# A nanobody against the flagellar export chaperone FlgN

The nanobody covered a patch of FlgN where a loop ran between two helices, offering exposed backbone, nonpolar side chains and several aspartates. The target came from Planctomycetota, and its sequence may represent only one domain.

Target: MTPARMDSKVDALVAALDEDIRHTESTLSQLDALRGLIIKRDDAALEELLHGLKQEAESRAAAARRREAIRKDLADEMGCDLGAMTLSALKDALSGPRRQAVADRQMRLRSLIDHLKREYALTSALVADCARFNRSLMRAFFGLDAKGQTTYSARGAARHQADAALVNLHY

Starting nanobody: DVQLVESGGGLVQPGGSLRLSCAASESILSNKANAWYRQGPGEQRELVAVIMKGGSTNYADSVKGRFTISRDNAKNMVYLLMSNLRPEDTAVYYCNRWNAPPWGQGTQVTVSS

Structure prediction before any mutation:
Amino acid sequence: MTPARMDSKVDALVAALDEDIRHTESTLSQLDALRGLIIKRDDAALEELLHGLKQEAESRAAAARRREAIRKDLADEMGCDLGAMTLSALKDALSGPRRQAVADRQMRLRSLIDHLKREYALTSALVADCARFNRSLMRAFFGLDAKGQTTYSARGAARHQADAALVNLHY
Amino acid sequence: DVQLVESGGGLVQPGGSLRLSCAASESILSNKANAWYRQGPGEQRELVAVIMKGGSTNYADSVKGRFTISRDNAKNMVYLLMSNLRPEDTAVYYCNRWNAPPWGQGTQVTVSS
């Protein structure tokens, strides 16, 4: 294996991580806007924002698949099991600018994911409190039926949706 | 099924040298990344050195220039040559297929006058 081939795949991974950062930042912005529109009861703007959230979730899932393919390729190139190929392990195996690039994205993503979990929980609580005046909002945001029940989670809706969106990240 | 046996540890004076060896019961180390880790008293296990499938290496900053990882694929052995040892290098040293269980029992290295 040549260093140049590994370097190219690390550069591709960094680009994929930058996409993850952008998607997460967009979701945080959309959650902030969602809370404002719930308070104002602007149904048309709210419906449009919820549509954007769904599209963003689809884009994020596609990006995650691309990132996973790159992670698999790196594991093969470096000679490790896929489960061992984490950003921490990769960072420890790198040096110089590429080590720093991975480390910076790992730090940023950990911070953003923590922030997203908090904001999603707050937004979910607000939406649940407002459920009686807008059943369509509950169905659109949580993927719940009109009664506000989850289909699978035994726990708060914020946990199962935020965790499902983030579970495929090996940070 | 897979057994990793570390050896070569011991008591050494500051500035001294040791060579650690890692043997596997199978050729599980061939064509894989191999690594040495260490864990000092009350500390978390940390990566010391790694050698990739293609032979490229990387080291923790604390040991760069002093430690050398190498591999003998024919013997299914991985080595860690430690030079210019310092008291802070005192730890149990483990070899592993990079970041993957199982962990061996390790070999104690103690650097003391």

Every structure and binding outcome here was predicted by computer, and none was measured. Numbering runs sequentially along each chain, without an antibody scheme.

At the start, the binder's Ala33 (CDR1) and Lys53 (CDR2) hydrogen-bonded to the target's backbone around Gly79. In CDR3, Trp98 lay on a nonpolar patch and Arg97 formed a salt bridge with target Asp81. All substitutions were in the binder, and each design was compared with the best so far, called the working design.

## G54D+N58D

In CDR2, Gly54 grazed the target's Met1, while Asn58 hydrogen-bonded to the backbone of Asp92 and Leu94 and rested on Ala93. The design was a far poorer predicted binder, with no reliable pose. Aspartate cannot donate asparagine's side-chain hydrogen bonds and may have been repelled by Asp92, although either substitution could have been responsible.

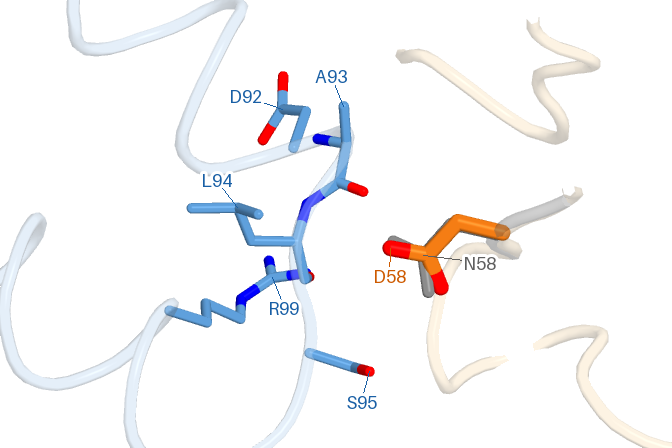
N58D laid onto the earlier pose near Asp92, Ala93 and Leu94, with the old side chain gray, the new one orange and target residues blue. Throughout, dashed lines are the polar contacts of just the one model drawn; the text counts only contacts that most of the models share.

## K32R+G54A

Lys32 in CDR1 only brushed the target's Gly79 and Asp81, as Gly54 did Met1. This pair was predicted to bind better and became the working design. Arg32 packed on Gly79 and Ala54 on Met1. The binder's Ala33 also gained packing and a backbone hydrogen bond with Met78, and its Met52 reached Met6. A snugger fit probably helped, but the substitutions' shares could not be separated.

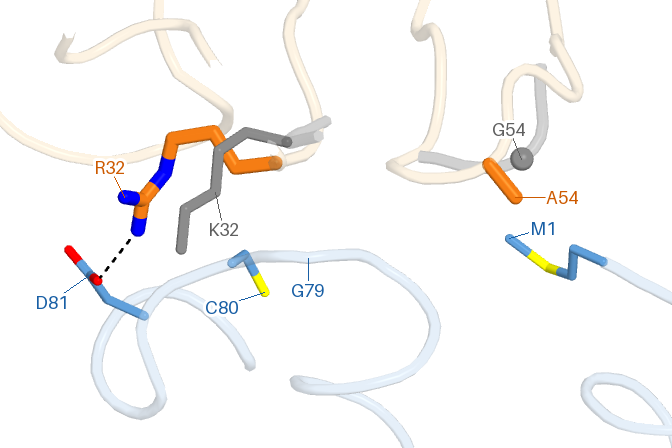
K32R+G54A with the target's Met1, Gly79 and Asp81.

## K53N+A100I

Lys53 hydrogen-bonded to the backbone of target Asp76, paired backbone to backbone with Met78 and packed on Gly79. Ala100 in CDR3 scarcely met Ala84. Predicted binding was much worse, and no dependable complex emerged. Asparagine may have been too short to reach Asp76, or isoleucine too bulky for its place.

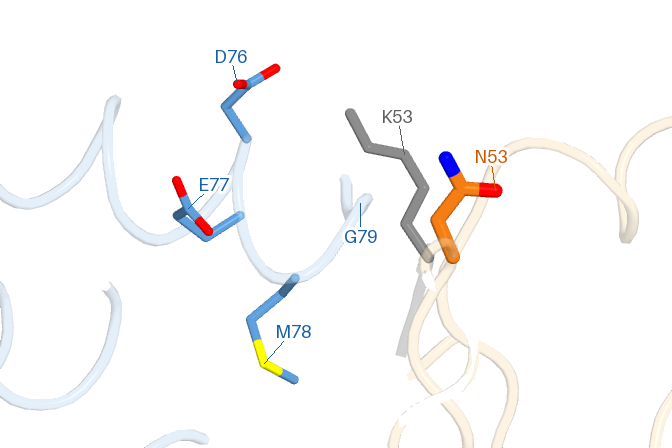
K53N laid onto the earlier pose beside target residues Asp76 to Gly79.

## M52E

Met52 in CDR2 lay against the target's Met6 and Met78. With glutamate there, the nanobody was a far poorer predicted binder and had no confident placement. Burying a charge against methionines probably cost hydration that nothing repaid.

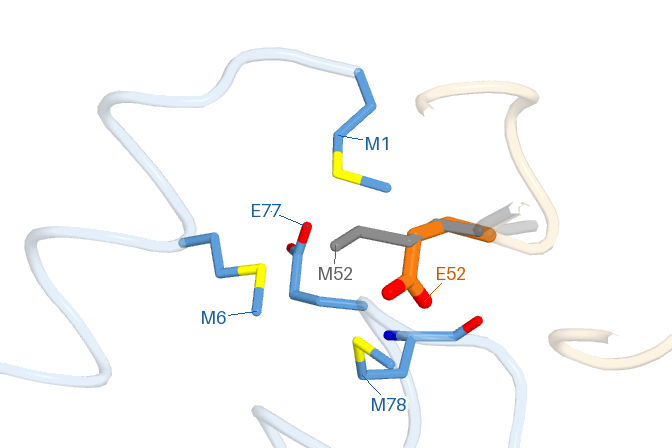
M52E laid onto the earlier pose near the target's Met6, Glu77 and Met78.

## K53I

This substitution changed only Lys53, the partner of target Asp76, Met78 and Gly79. The design was predicted to bind much worse, without a trustworthy pose. Isoleucine kept the backbone groups but lacked a side-chain donor and a charge, suggesting that lysine's long, basic side chain mattered.

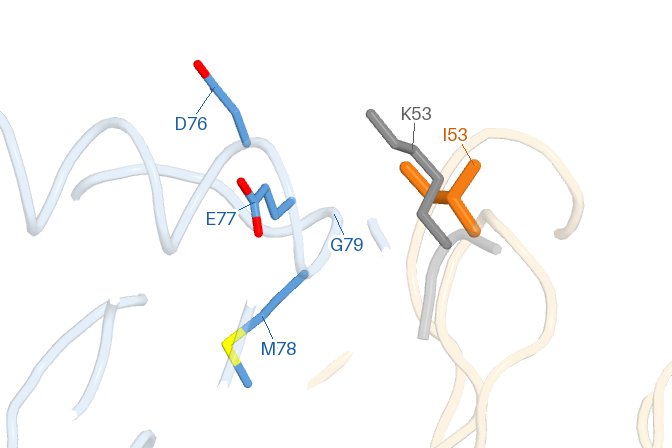
K53I beside the target's Asp76, Glu77, Met78 and Gly79.

## R32L

Arg32 rested on the target's Gly79, near Asp81. Leucine made a much poorer predicted binder, whose position was uncertain. Nonpolar bulk apparently could not replace a positive charge beside this acidic part of the loop.

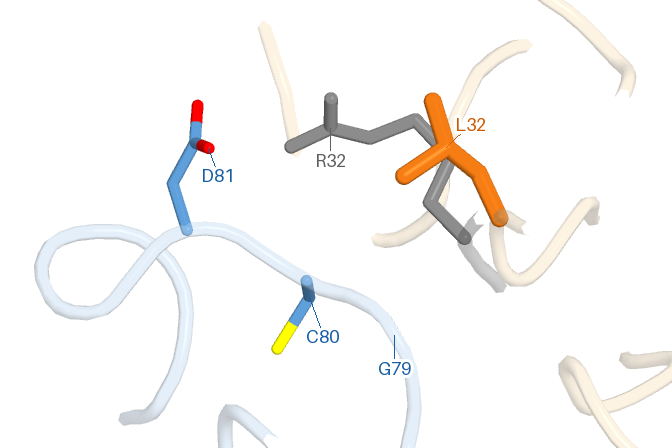
R32L with the target's Gly79, Cys80 and Asp81.

## K53R+R97N

Lys53 held the target's backbone at Asp76 and Met78, while Arg97 now made only marginal contact with Asp81. The pair was predicted to bind far worse and gave no reliable pose. K53R preserved a charge whereas R97N removed one near Asp81, making the latter a plausible but unproven cause.

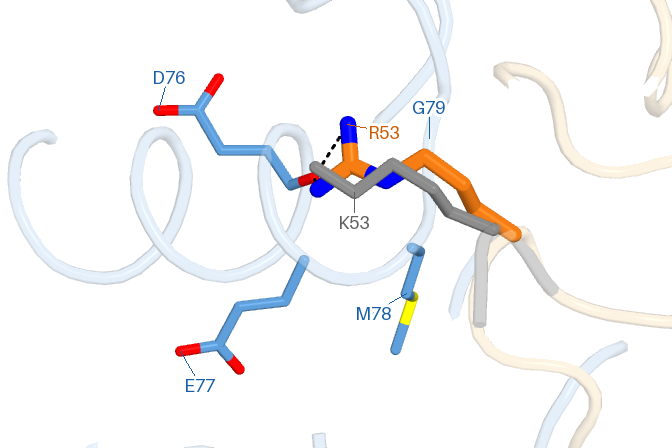
K53R next to target residues Asp76 to Gly79.

## W98I+A100G

Trp98 spread across the target's Met78, Cys80, Met85, Ala89, Leu90 and Ala93, while Ala100 skimmed Ala84. The result was a far poorer predicted binder that could not be placed with confidence. Isoleucine probably covered too little of the patch, and glycine may also have loosened CDR3.

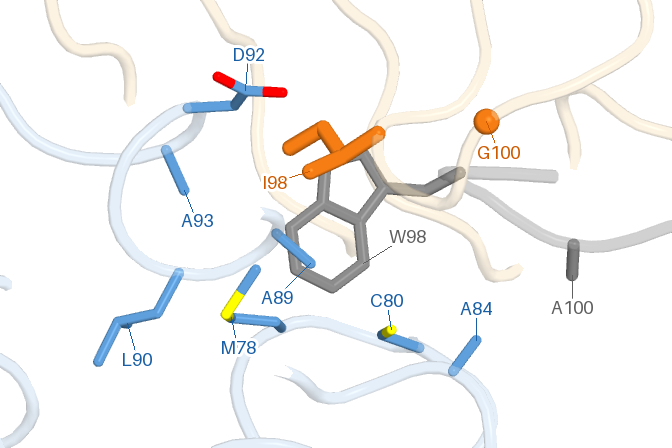
W98I+A100G with the target's Met78, Cys80, Ala84, Ala89 and Ala93.

## N58P

In the working design, Asn58 packed on target Ala93 and hydrogen-bonded to its backbone. The proline design was predicted to bind worse. Pro58 retained only a glancing contact with Ala93, while the binder's Ala33 lost its contacts with Met78 and its Met52 left Met6. Proline has no hydrogen-bond donor, and losing this anchor may have shifted the whole nanobody.

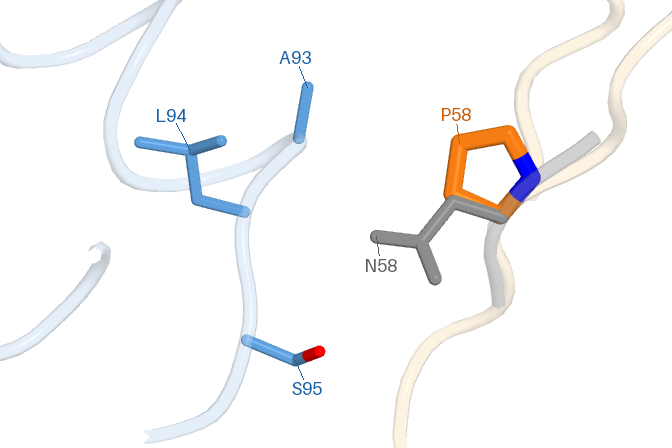
N58P near the target's Ala93, Leu94 and Ser95.

## N31Y+N58D

Asn31 in CDR1 lay just within reach of the target's Gly79, and Asn58 was bonded to Ala93. Predicted binding was far worse, with no credible pose. Both designs containing N58D had now fared this way, consistent with a need for a donor there, although neither tested it alone.

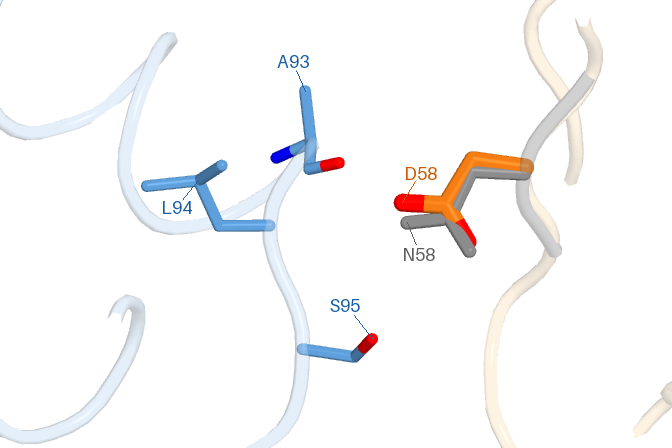
N58D laid onto the earlier pose by the target's Ala93, Leu94 and Ser95.

## R32Y

Tyrosine replaced the Arg32 that packed on target Gly79. This design was a much poorer predicted binder. Tyr32 made only faint contact with Gly79 and Asp81, and neighboring Ala33 stopped packing on Met78. As with leucine, the missing positive charge offered a likely explanation.

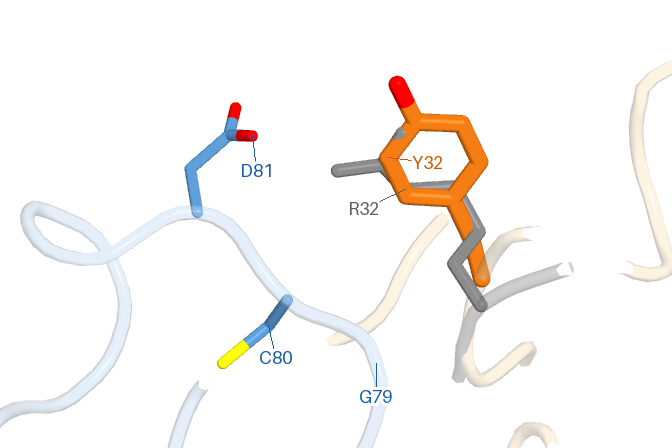
R32Y with the target's Gly79, Cys80 and Asp81.

## V50D+R97S

Val50 in CDR2 lightly touched the target's Met78, and Arg97 lay at the fringe of Asp81. The design was predicted to bind far worse, and its pose was unreliable. Placing a carboxylate by a nonpolar surface and removing a positive charge from an acidic neighborhood could each have hurt.

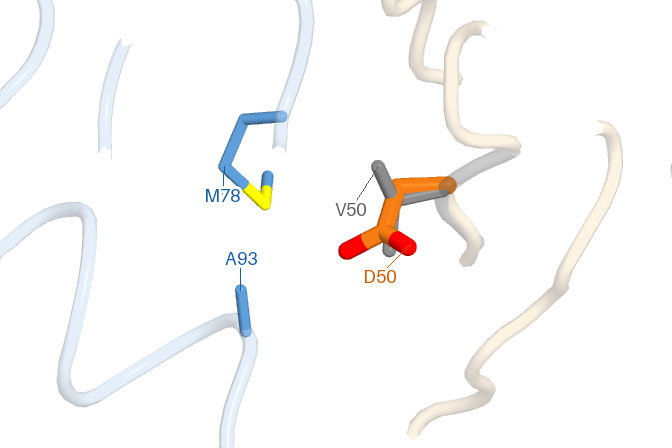
V50D laid onto the earlier pose near the target's Met78 and Ala93.

## K53R+N99F

Lys53 bonded to target Asp76 and Met78, while Asn99 in CDR3 hydrogen-bonded to the backbone of Ala84 and packed on Ala89. The outcome was a far poorer predicted binder with no convincing placement. Phenylalanine could not supply asparagine's hydrogen bond, though K53R again clouded the interpretation.

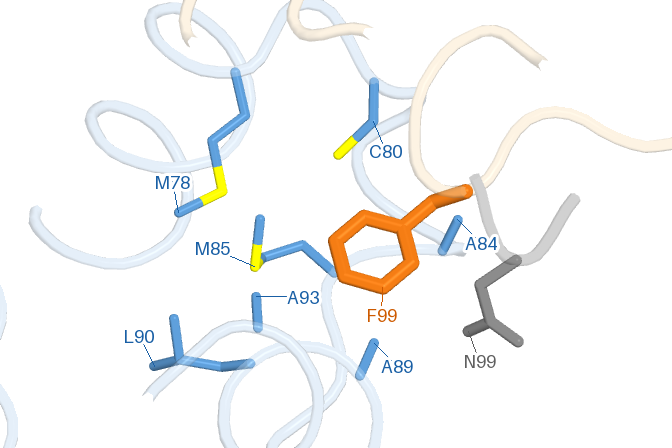
N99F among the target's Ala84, Met85 and Ala89.

## A33P

Ala33 formed backbone hydrogen bonds with the target's Met78 and Gly79 and also packed on Met78. With proline, predicted binding was much worse and no confident pose remained. Proline lacks a backbone NH and restricts the chain, so it probably disrupted this pairing.

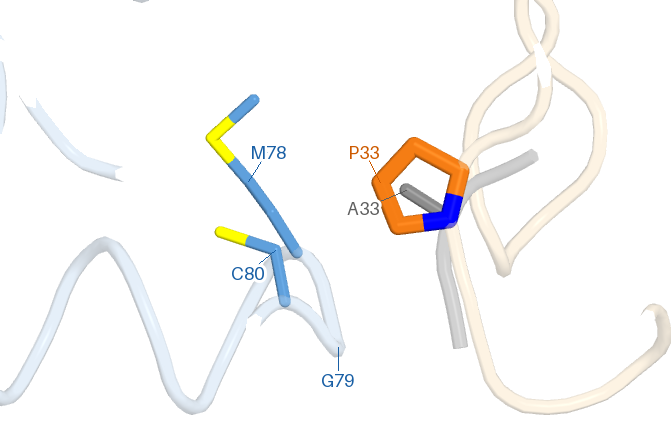
A33P beside the target's Met78, Gly79 and Cys80.

## N99M

Here Asn99, which engaged target Ala84 and Ala89, was changed alone. Methionine gave a poorer predicted binder. It still packed on Ala89, but the bond to Ala84 disappeared, as did the contacts of binder Ala33 with Met78 and of binder Met52 with Met6. Packing alone seemed not to compensate for the hydrogen bond.

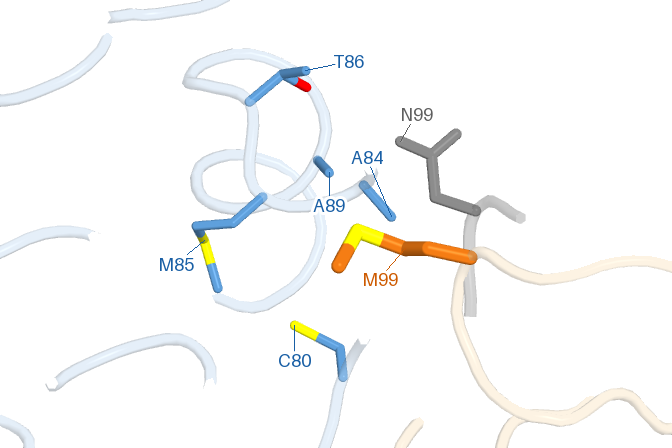
N99M with the target's Ala84, Thr86 and Ala89.

## W98F

Trp98 covered the target's nonpolar patch between Met78 and Ala93. The phenylalanine design was predicted to bind better and became the working design. Phe98 kept Met78, Cys80, Ala89 and Ala93 but gave up Met85 and Leu90, and the binder's Ala33 lost its hydrogen bond to Met78. These losses did not explain the gain, though the smaller ring may have seated more easily.

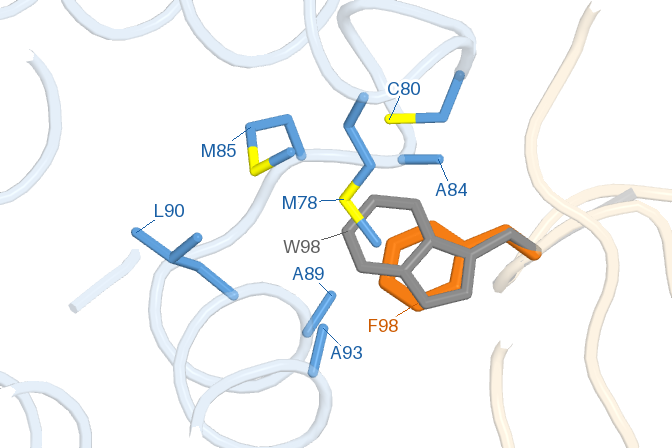
W98F against the target's Met78, Cys80, Met85, Ala89, Leu90 and Ala93.

## M52F+K53R

Met52 now packed only on target Met6, while Lys53 still engaged Asp76, Met78 and Gly79. The pair made a better predicted binder and was carried forward. Phe52 reached Met6, Met78 and Ala93, and Arg53 kept lysine's contacts, although the binder's Ala33 stopped packing on Met78 and its Asn58 on Ala93. Wider nonpolar coverage may have helped, but neither substitution was isolated. Arginine's acceptance here suggested that its earlier partners, R97N and N99F, had been the liabilities.

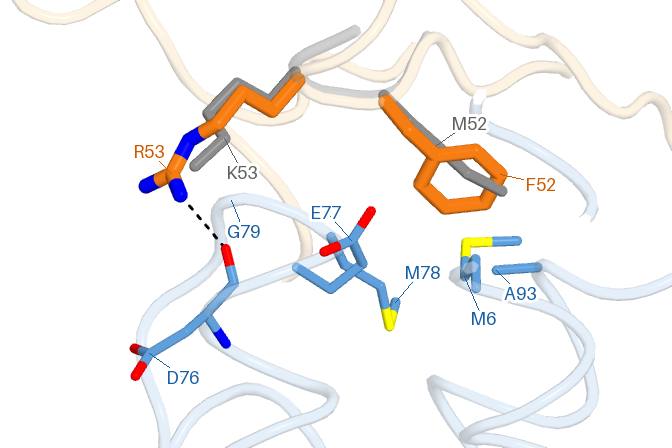
M52F+K53R with the target's Met6, Asp76, Met78, Gly79 and Ala93.

## R32Q+R53F

By now Arg32 formed a salt bridge with the target's Asp81, and Arg53 bonded to the backbone of Asp76 and Met78. The design was predicted to bind far worse, with no dependable pose. Both positions lost their positive charge, and either loss could have been enough.

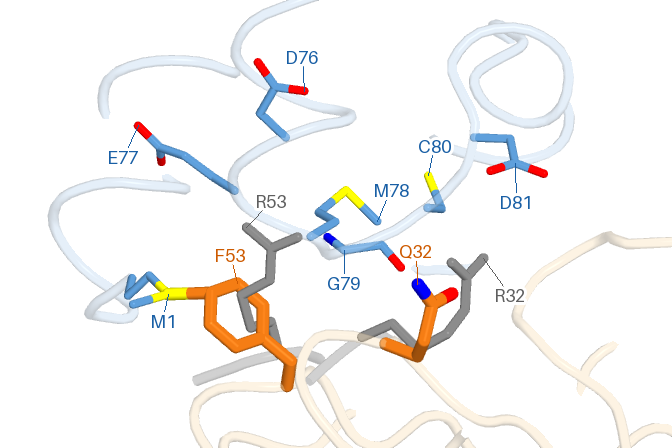
R32Q+R53F along target residues Asp76 to Asp81.

## The final design

The best design carried K32R+M52F+K53R+G54A+W98F. It was a far better predicted binder than the starting nanobody, and its interface was modelled with confidence.

Final nanobody: DVQLVESGGGLVQPGGSLRLSCAASESILSNRANAWYRQGPGEQRELVAVIFRAGSTNYADSVKGRFTISRDNAKNMVYLLMSNLRPEDTAVYYCNRFNAPPWGQGTQVTVSS

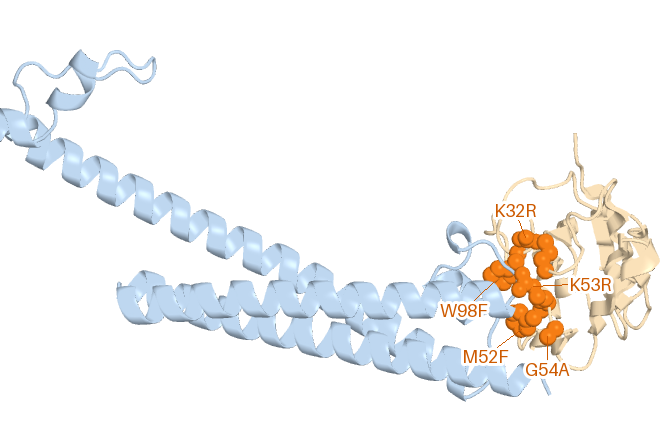
The final complex, with the target pale blue, the binder pale orange and the side chains that differ from the start as orange spheres.

## What this target wants from a binder

The predictions favored a nonpolar center edged by hydrogen bonds and positive charge. At the center, the binder's Phe52 and Phe98 shared the target's Met78 and Ala93, with Phe52 extending to Met6 and Phe98 to Cys80 and Ala89. Binder Leu47 and Val50 added packing on Ala93.

At the edge, long basic side chains were preferred at binder positions 32, facing Asp81, and 53, facing the Asp76 backbone. Ala33 supplied backbone pairing with Gly79, while Asn58 and Asn99 bonded to the backbone of Ala93 and Ala84, respectively.

The predictions disfavored proline at binder positions 33 and 58, glutamate at 52, uncharged replacements at 32 and 53, and nonpolar ones at 99. Aspartate at 50, 54 or 58, isoleucine at 98 and the loss of Arg97 also looked unfavorable, but were seen only alongside other substitutions.